Client: The target is a cupin from Pseudomonadota: MHPRAQELIEALQLEAHPEGGYYRRLYQSSAHLEGGRPCATAIVFLLPAGQVSRWHRIDADELWHFYEGAPLQLLVAEQPDALRTPRLGPVALGQLPQQLVPAQAWQAARSTGAFSLVGCSVSPGFDFAGFSLLADDAQAQRDWPMLAQLYPELL

The starting minibinder is: GPGDVAGMTPEEVKALLNEYLAKFNNPNLTLEEIARIAEEYKEIVAGALKEGIIDEDTEGELLFRVFYAVLKQLQDQ

Predicted complex (target, then binder):
Amino acid sequence: MHPRAQELIEALQLEAHPEGGYYRRLYQSSAHLEGGRPCATAIVFLLPAGQVSRWHRIDADELWHFYEGAPLQLLVAEQPDALRTPRLGPVALGQLPQQLVPAQAWQAARSTGAFSLVGCSVSPGFDFAGFSLLADDAQAQRDWPMLAQLYPELL
Amino acid sequence: GPGDVAGMTPEEVKALLNEYLAKFNNPNLTLEEIARIAEEYKEIVAGALKEGIIDEDTEGELLFRVFYAVLKQLQDQ
């Protein structure tokens, strides 16, 4: 692992995420929706080379924010027949420091370099009850056949 | 040939590729027709990449669409 990535994991006390990479929740809103779900949550997320954020889906909108390292390649499928591959990184041609993944879209990511440190803000607040991995969902693999077939390394 | 896209805009290339994808709306395509349509589509994408009209990320997005269209045709056989 790149020395800077290891330093960041230790300094920020990041923990392994089920999708891949390392994270820590730094924000949870004190405001709540009916039923008790926070209105928003935000994490810092580090994705080193050799690890991926595996195909996953959540029941909320997610904003990705670039902080440090190499640009991050996002992969976003809102429909089974179409893929978007936006780049998250410093402002440059074809690249934005903030990217939206709409609720219910399948998403995955990898760093284009040694590591990427990013933020992920989720509204309504993140809840594992609304989180799914494609690898664990045989019906989703049938309904979204190209994700596993074309990107088996992200499964 | 289909891959000769010099002078086209990105929008013109995408419109041409959408015409190719629309050919898969025919439920009676033979396997040979499916392969030909897909091959011509891929030639257009490769030409657009070579001419700098699209980048590698866009290439991947466009190929994803034709691979899905071919899969659906083969499943409907």

Where do they meet?

Consultant: The binder's third helix lies against the target's loop from Pro80 to Arg87 and a largely hydrophobic, mostly helical stretch from Pro145 to Tyr151. Binder residues Phe64 and Tyr68 touch both, while Phe67 and Leu71 rest on the target helix. The binder's Glu61 hydrogen-bonds to target Thr85, and its Asp57 forms a salt bridge with target Arg87. Every structure and outcome here reflects a computed view of the interface, not a laboratory measurement.

Client: Is Gly60Glu in the binder a favorable swap?

Consultant: Yes, it is predicted to be favorable. Glycine has no side chain and makes no lasting contact, whereas glutamate lies against target Tyr151 and hydrogen-bonds to it. That added contact probably helps, as may glutamate's greater tendency to form a helix. This mutant becomes the parent sequence, the design that further swaps are made in and compared with.

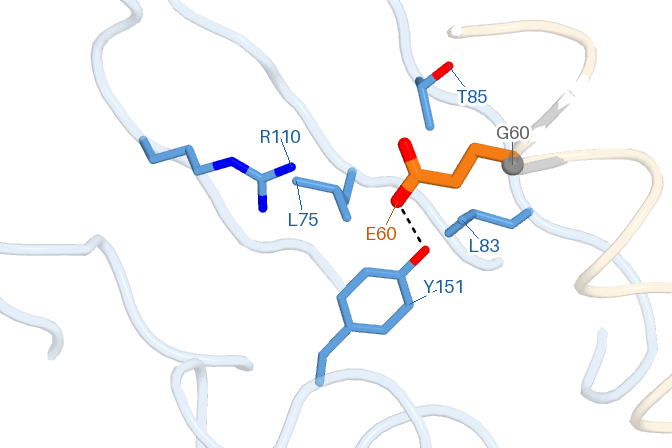
Gly60Glu, with the old residue in gray, the new side chain in orange, and target Leu75, Leu83, Thr85, Arg110 and Tyr151 in blue. In every panel, a dashed line is a polar contact in that particular model; the discussion ignores those that don't recur across predictions.

Client: What's the binding verdict on Asp57Tyr?

Consultant: Unfavorable: weaker predicted binding. Aspartate pairs with the positive charge of target Arg87, while the neutral tyrosine finds no stable partner. The likely cost is a polar contact lost with nothing in its place. Asp57 stays.

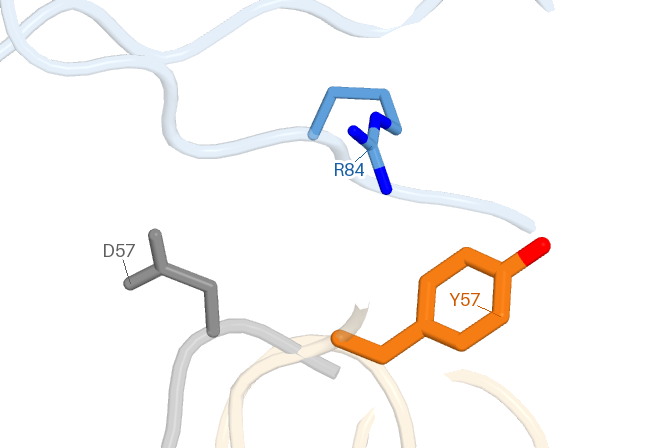
Asp57Tyr near target Arg84, with the old binder laid onto the new pose.

Client: Does the Arg65Leu mutant lose or gain affinity relative to the parent sequence?

Consultant: It is predicted to lose a great deal. Arginine rests against target Ala82, and with leucine the binder has no reliable placement on the target. A long, charged side chain may suit the edge of this loop, though that modest contact doesn't explain so large a loss.

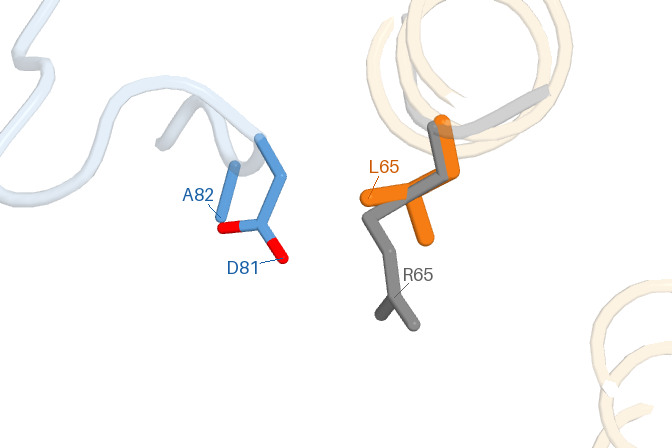
Arg65Leu laid onto the earlier design's pose, beside target Asp81 and Ala82.

Client: Is Phe64Leu a favorable change for binding?

Consultant: No, it is strongly unfavorable in the prediction. The phenylalanine ring sits between target Asp81, Ala82 and Leu83 on one hand and Met146, Leu147, Leu150 and Tyr151 on the other. With leucine, the complex is too uncertain to assign contacts. Leucine is also hydrophobic, but presumably too small to fill that space.

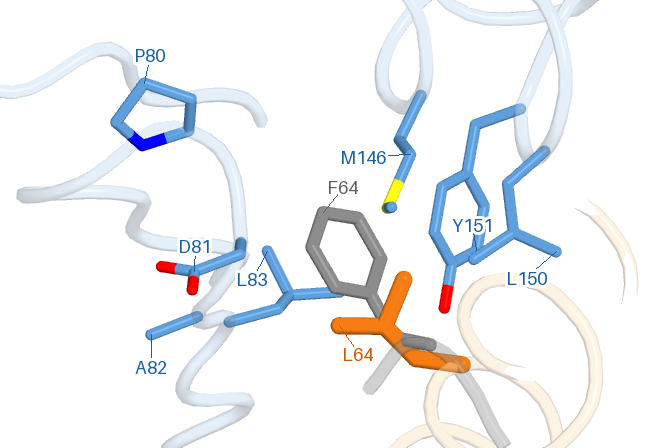
Phe64Leu among target Pro80, Asp81, Ala82, Leu83, Met146, Leu150 and Tyr151.

Client: What's the verdict on Tyr68His?

Consultant: Unfavorable: binding is expected to weaken. Tyrosine lies against target Pro80, Asp81 and Met146, and histidine keeps Asp81 and Met146 but loses Pro80. Aromatic rings stack well on proline, so the smaller, more polar ring probably covers this surface less well.

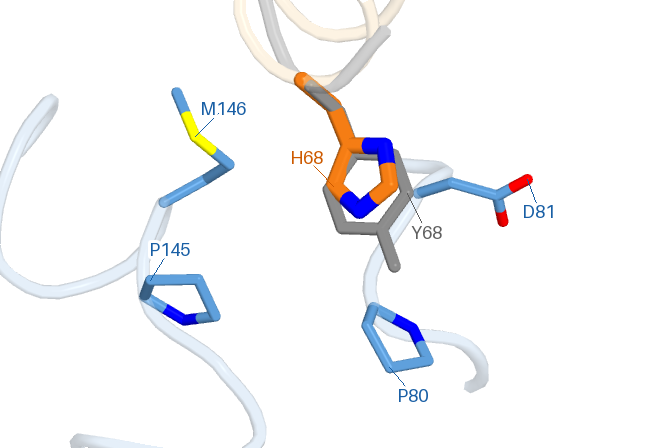
Tyr68His beside target Pro80, Asp81, Pro145 and Met146.

Client: Does Phe64Trp lose or gain affinity?

Consultant: Its computed affinity falls sharply. Phenylalanine's seat between target Leu83 and the helix around Met146 gives way to an ill-defined complex. Tryptophan is aromatic too, but likely too bulky. Together with the leucine mutant, this suggests a pocket with little tolerance for a change in size.

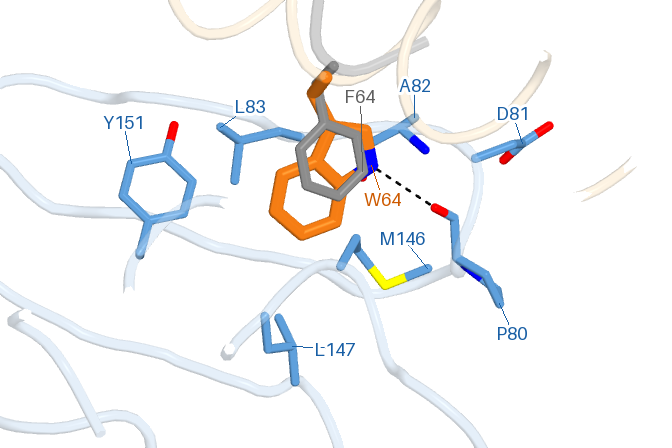
Phe64Trp among target Pro80, Asp81, Ala82, Leu83, Met146, Leu147 and Tyr151.

Client: Would Glu61Asp favor binding?

Consultant: No, predicted binding is far weaker. Glutamate runs along target Leu83, Arg84 and Thr85, hydrogen-bonding to both the backbone and side chain of Thr85. The aspartate mutant settles into no trustworthy arrangement. It keeps the charge but is one carbon shorter, so reach seems to be what matters.

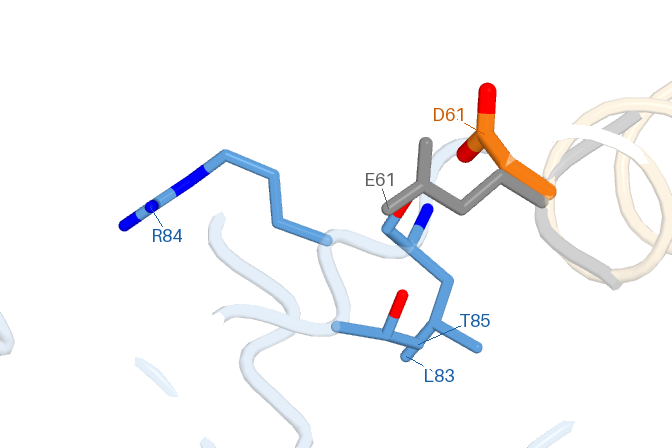
Glu61Asp laid onto the earlier design's pose, beside target Leu83, Arg84 and Thr85.

Client: What's the binding verdict on Phe67Ala?

Consultant: Favorable: stronger predicted binding. Phenylalanine presses on target Met146 and Leu150, which alanine only grazes. Elsewhere, binder Arg65 now lies against target Asp81 and forms a salt bridge with it. Removing the ring may let the helix settle into a position that is worth more than the lost packing. Ala67 joins Glu60 in the parent sequence.

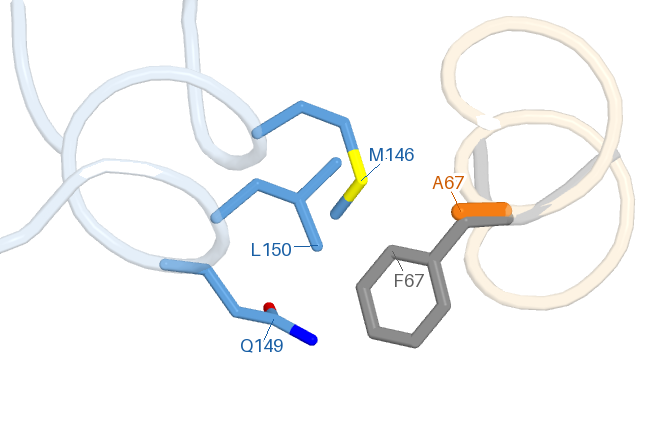
Phe67Ala facing target Met146, Gln149 and Leu150.

Client: Does Arg65Tyr lose or gain affinity against that parent sequence?

Consultant: It loses heavily in the prediction. Arginine's packing and salt bridge with target Asp81 are replaced by tyrosine's contact with target Ala82. Neither tyrosine nor leucine can pair with a carboxylate, which suggests that positive charge is valuable here.

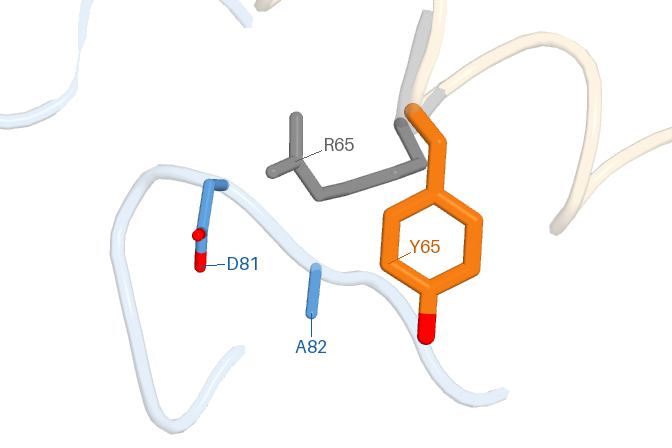
Arg65Tyr next to target Asp81 and Ala82.

Client: Is Leu71Ile a favorable swap?

Consultant: No, it is modelled as unfavorable. Leucine touches target Pro145 and Met146, but isoleucine holds only Met146. The two have the same volume, so isoleucine's branching close to the backbone probably leaves it short of the proline.

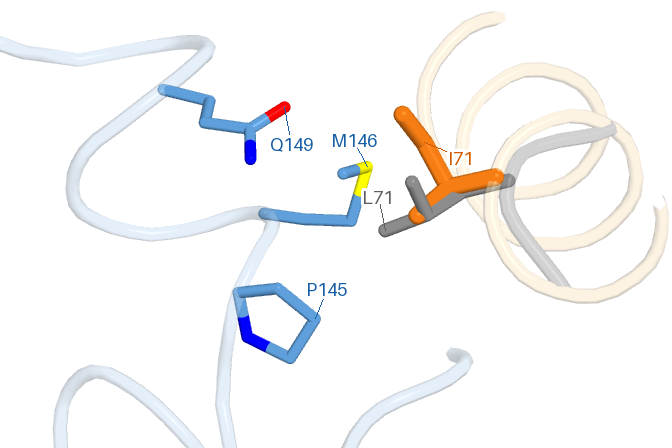
Leu71Ile against target Pro145, Met146 and Gln149.

Client: What's the verdict on Tyr68Met?

Consultant: Unfavorable: much weaker computed binding. Tyrosine spans target Pro80, Asp81 and Met146, while methionine leaves the binder's position in doubt. A flexible hydrophobic chain apparently cannot stand in for a flat, rigid ring.

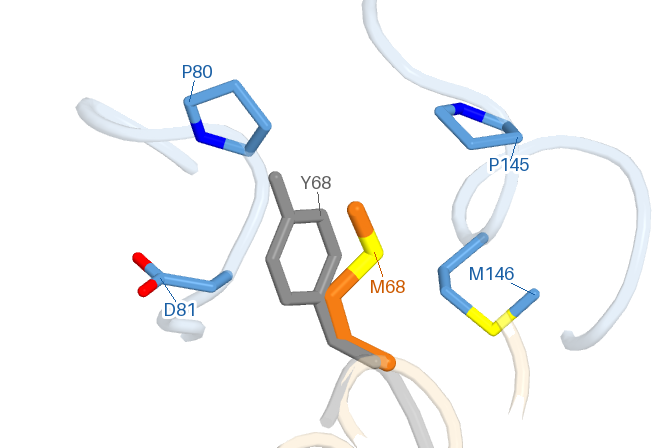
Tyr68Met with target Pro80, Asp81, Pro145 and Met146.

Client: Does the Tyr68Ile mutant lose or gain affinity?

Consultant: It is expected to lose a lot. Tyrosine's link from target Pro80 and Asp81 to Met146 is gone, and no dependable binding mode emerges. Isoleucine is short and branched, and its showing again suggests that hydrophobicity alone is not enough here.

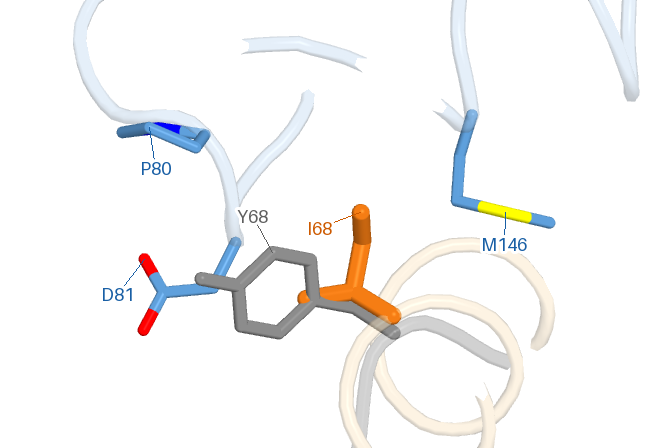
Tyr68Ile near target Pro80, Asp81 and Met146.

Client: Is Tyr68Asn favorable for binding?

Consultant: No, it is predicted to be very unfavorable. Asparagine still touches target Asp81 and Met146 but misses Pro80. The effect also spreads: binder Glu61 loses its contact with target Leu83, and binder Arg65 loses both its packing and its salt bridge with target Asp81. The tyrosine may therefore help hold its neighbors against the loop. Tyr68 stays.

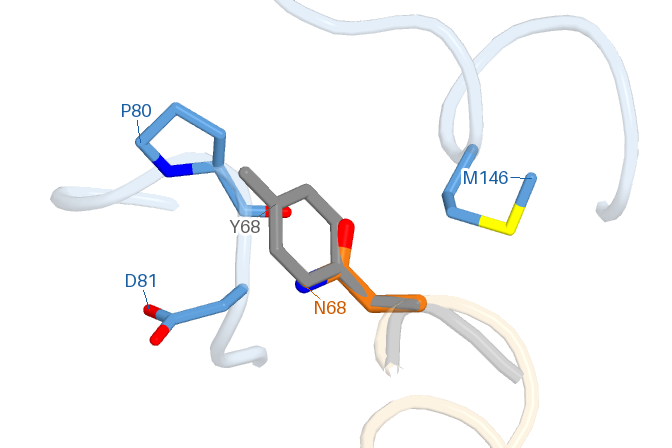
Tyr68Asn alongside target Pro80, Asp81 and Met146.

Client: What's the binding verdict on Phe64Ile?

Consultant: Unfavorable: far weaker predicted binding. Where phenylalanine nestles between the target's loop and helix, isoleucine yields no convincing fit. As with leucine and tryptophan, the likely problem is a mismatch with a pocket that suits the size and flatness of a phenyl ring.

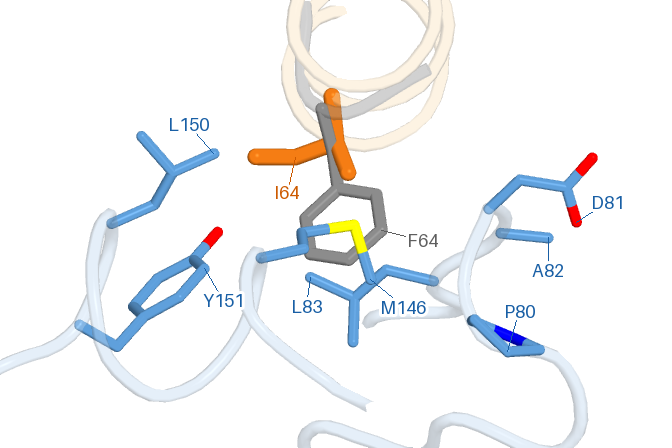
Phe64Ile among target Pro80, Asp81, Ala82, Leu83, Met146, Leu150 and Tyr151.

Client: Does Asp57Ser lose or gain affinity?

Consultant: Neither gain nor loss is predicted. The salt bridge with target Arg87 disappears, but serine forms hydrogen bonds with target Thr85, involving its own backbone and the threonine's backbone and side chain. One set of polar contacts seems to make up for the other, a trade that tyrosine doesn't offer. The parent sequence keeps Asp57.

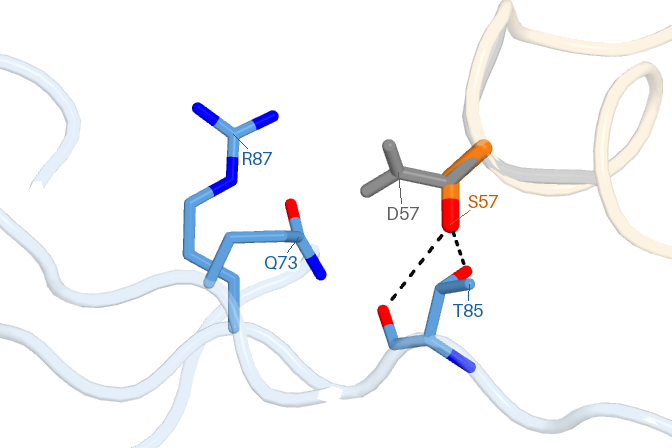
Asp57Ser with target Gln73, Thr85 and Arg87.

Client: Is Glu60Arg a favorable change?

Consultant: No, the computed effect is unfavorable. Glutamate's hydrogen bond and packing with target Tyr151 are lost, and arginine brings a positive charge close to target Arg87. Binder Phe64 also loses touch with target Tyr151. Repulsion and lost contacts probably outweigh a new backbone hydrogen bond from binder Asp57 to target Thr85. Glu60 stays.

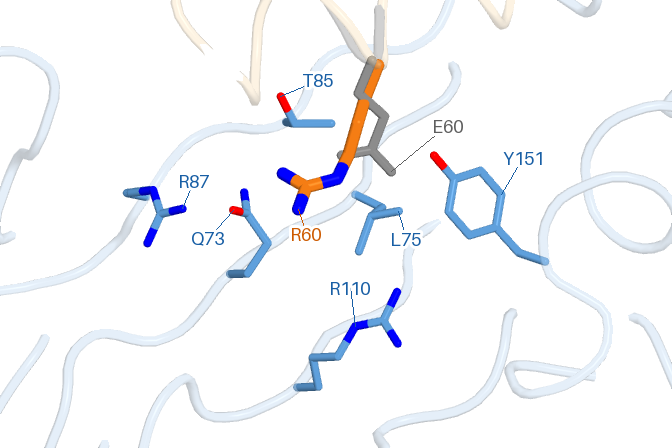
Glu60Arg amid target Gln73, Leu75, Thr85, Arg87, Arg110 and Tyr151.

Client: What's the verdict on Leu71Trp?

Consultant: Favorable: binding is predicted to strengthen. Tryptophan rests on target Pro145 and Met146, just as leucine does, so the partners alone don't explain the gain. Its broad ring may cover them more fully, which fits the decline when isoleucine loses the proline. Trp71 enters the parent sequence.

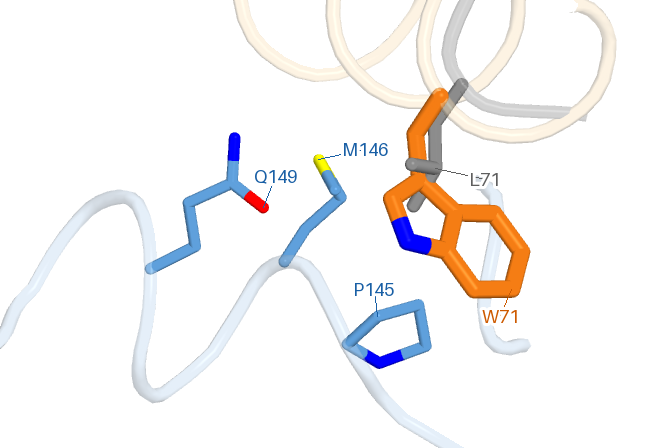
Leu71Trp against target Pro145, Met146 and Gln149.

Client: Which design ranks highest overall?

Consultant: Gly60Glu/Phe67Ala/Leu71Trp, which is predicted to bind far better than the start and has a confidently modelled interface. In this complex, binder Glu60 keeps its hold on target Tyr151, hydrogen-bonds to target Gln73 and forms a salt bridge with target Arg110. Binder Ala67 rests on target Leu150, and binder Tyr68 also reaches target Pro145.

Its sequence is: GPGDVAGMTPEEVKALLNEYLAKFNNPNLTLEEIARIAEEYKEIVAGALKEGIIDEDTEEELLFRVAYAVWKQLQDQ

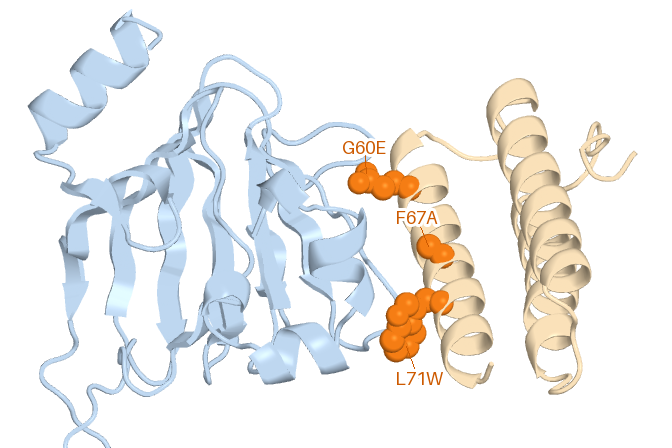
The whole Gly60Glu/Phe67Ala/Leu71Trp complex, with the target in pale blue, the binder in pale orange and the side chains that differ from the start as orange spheres.

Client: So what does this target want from a binder?

Consultant: The predictions favor a helix with an aromatic core flanked by well-placed charges. At its center, binder Phe64 fills the space between the target's loop and helix, and binder Tyr68 stretches from target Pro80 to Met146. Along the loop, they favor a glutamate at binder position 61, long enough to reach target Thr85, and an arginine at 65 to pair with target Asp81. These positions carry the interface, and every swap tried at them lowers predicted affinity.

Around that core, the predictions favor glutamate at 60, facing target Tyr151 and Arg110, a small residue such as alanine at 67, and a broad ring at 71 over target Pro145 and Met146. Position 57 accepts either aspartate or serine, both short and polar.

They argue against resizing or removing the rings at 64 and 68, shortening the acid at 61, and removing the charge at 65. They also disfavor a positive charge at 60, bulky rings at 57 or 67, and branching near the backbone at 71. Even swaps that look conservative can be costly here, apparently because reach and shape matter as much as chemical class.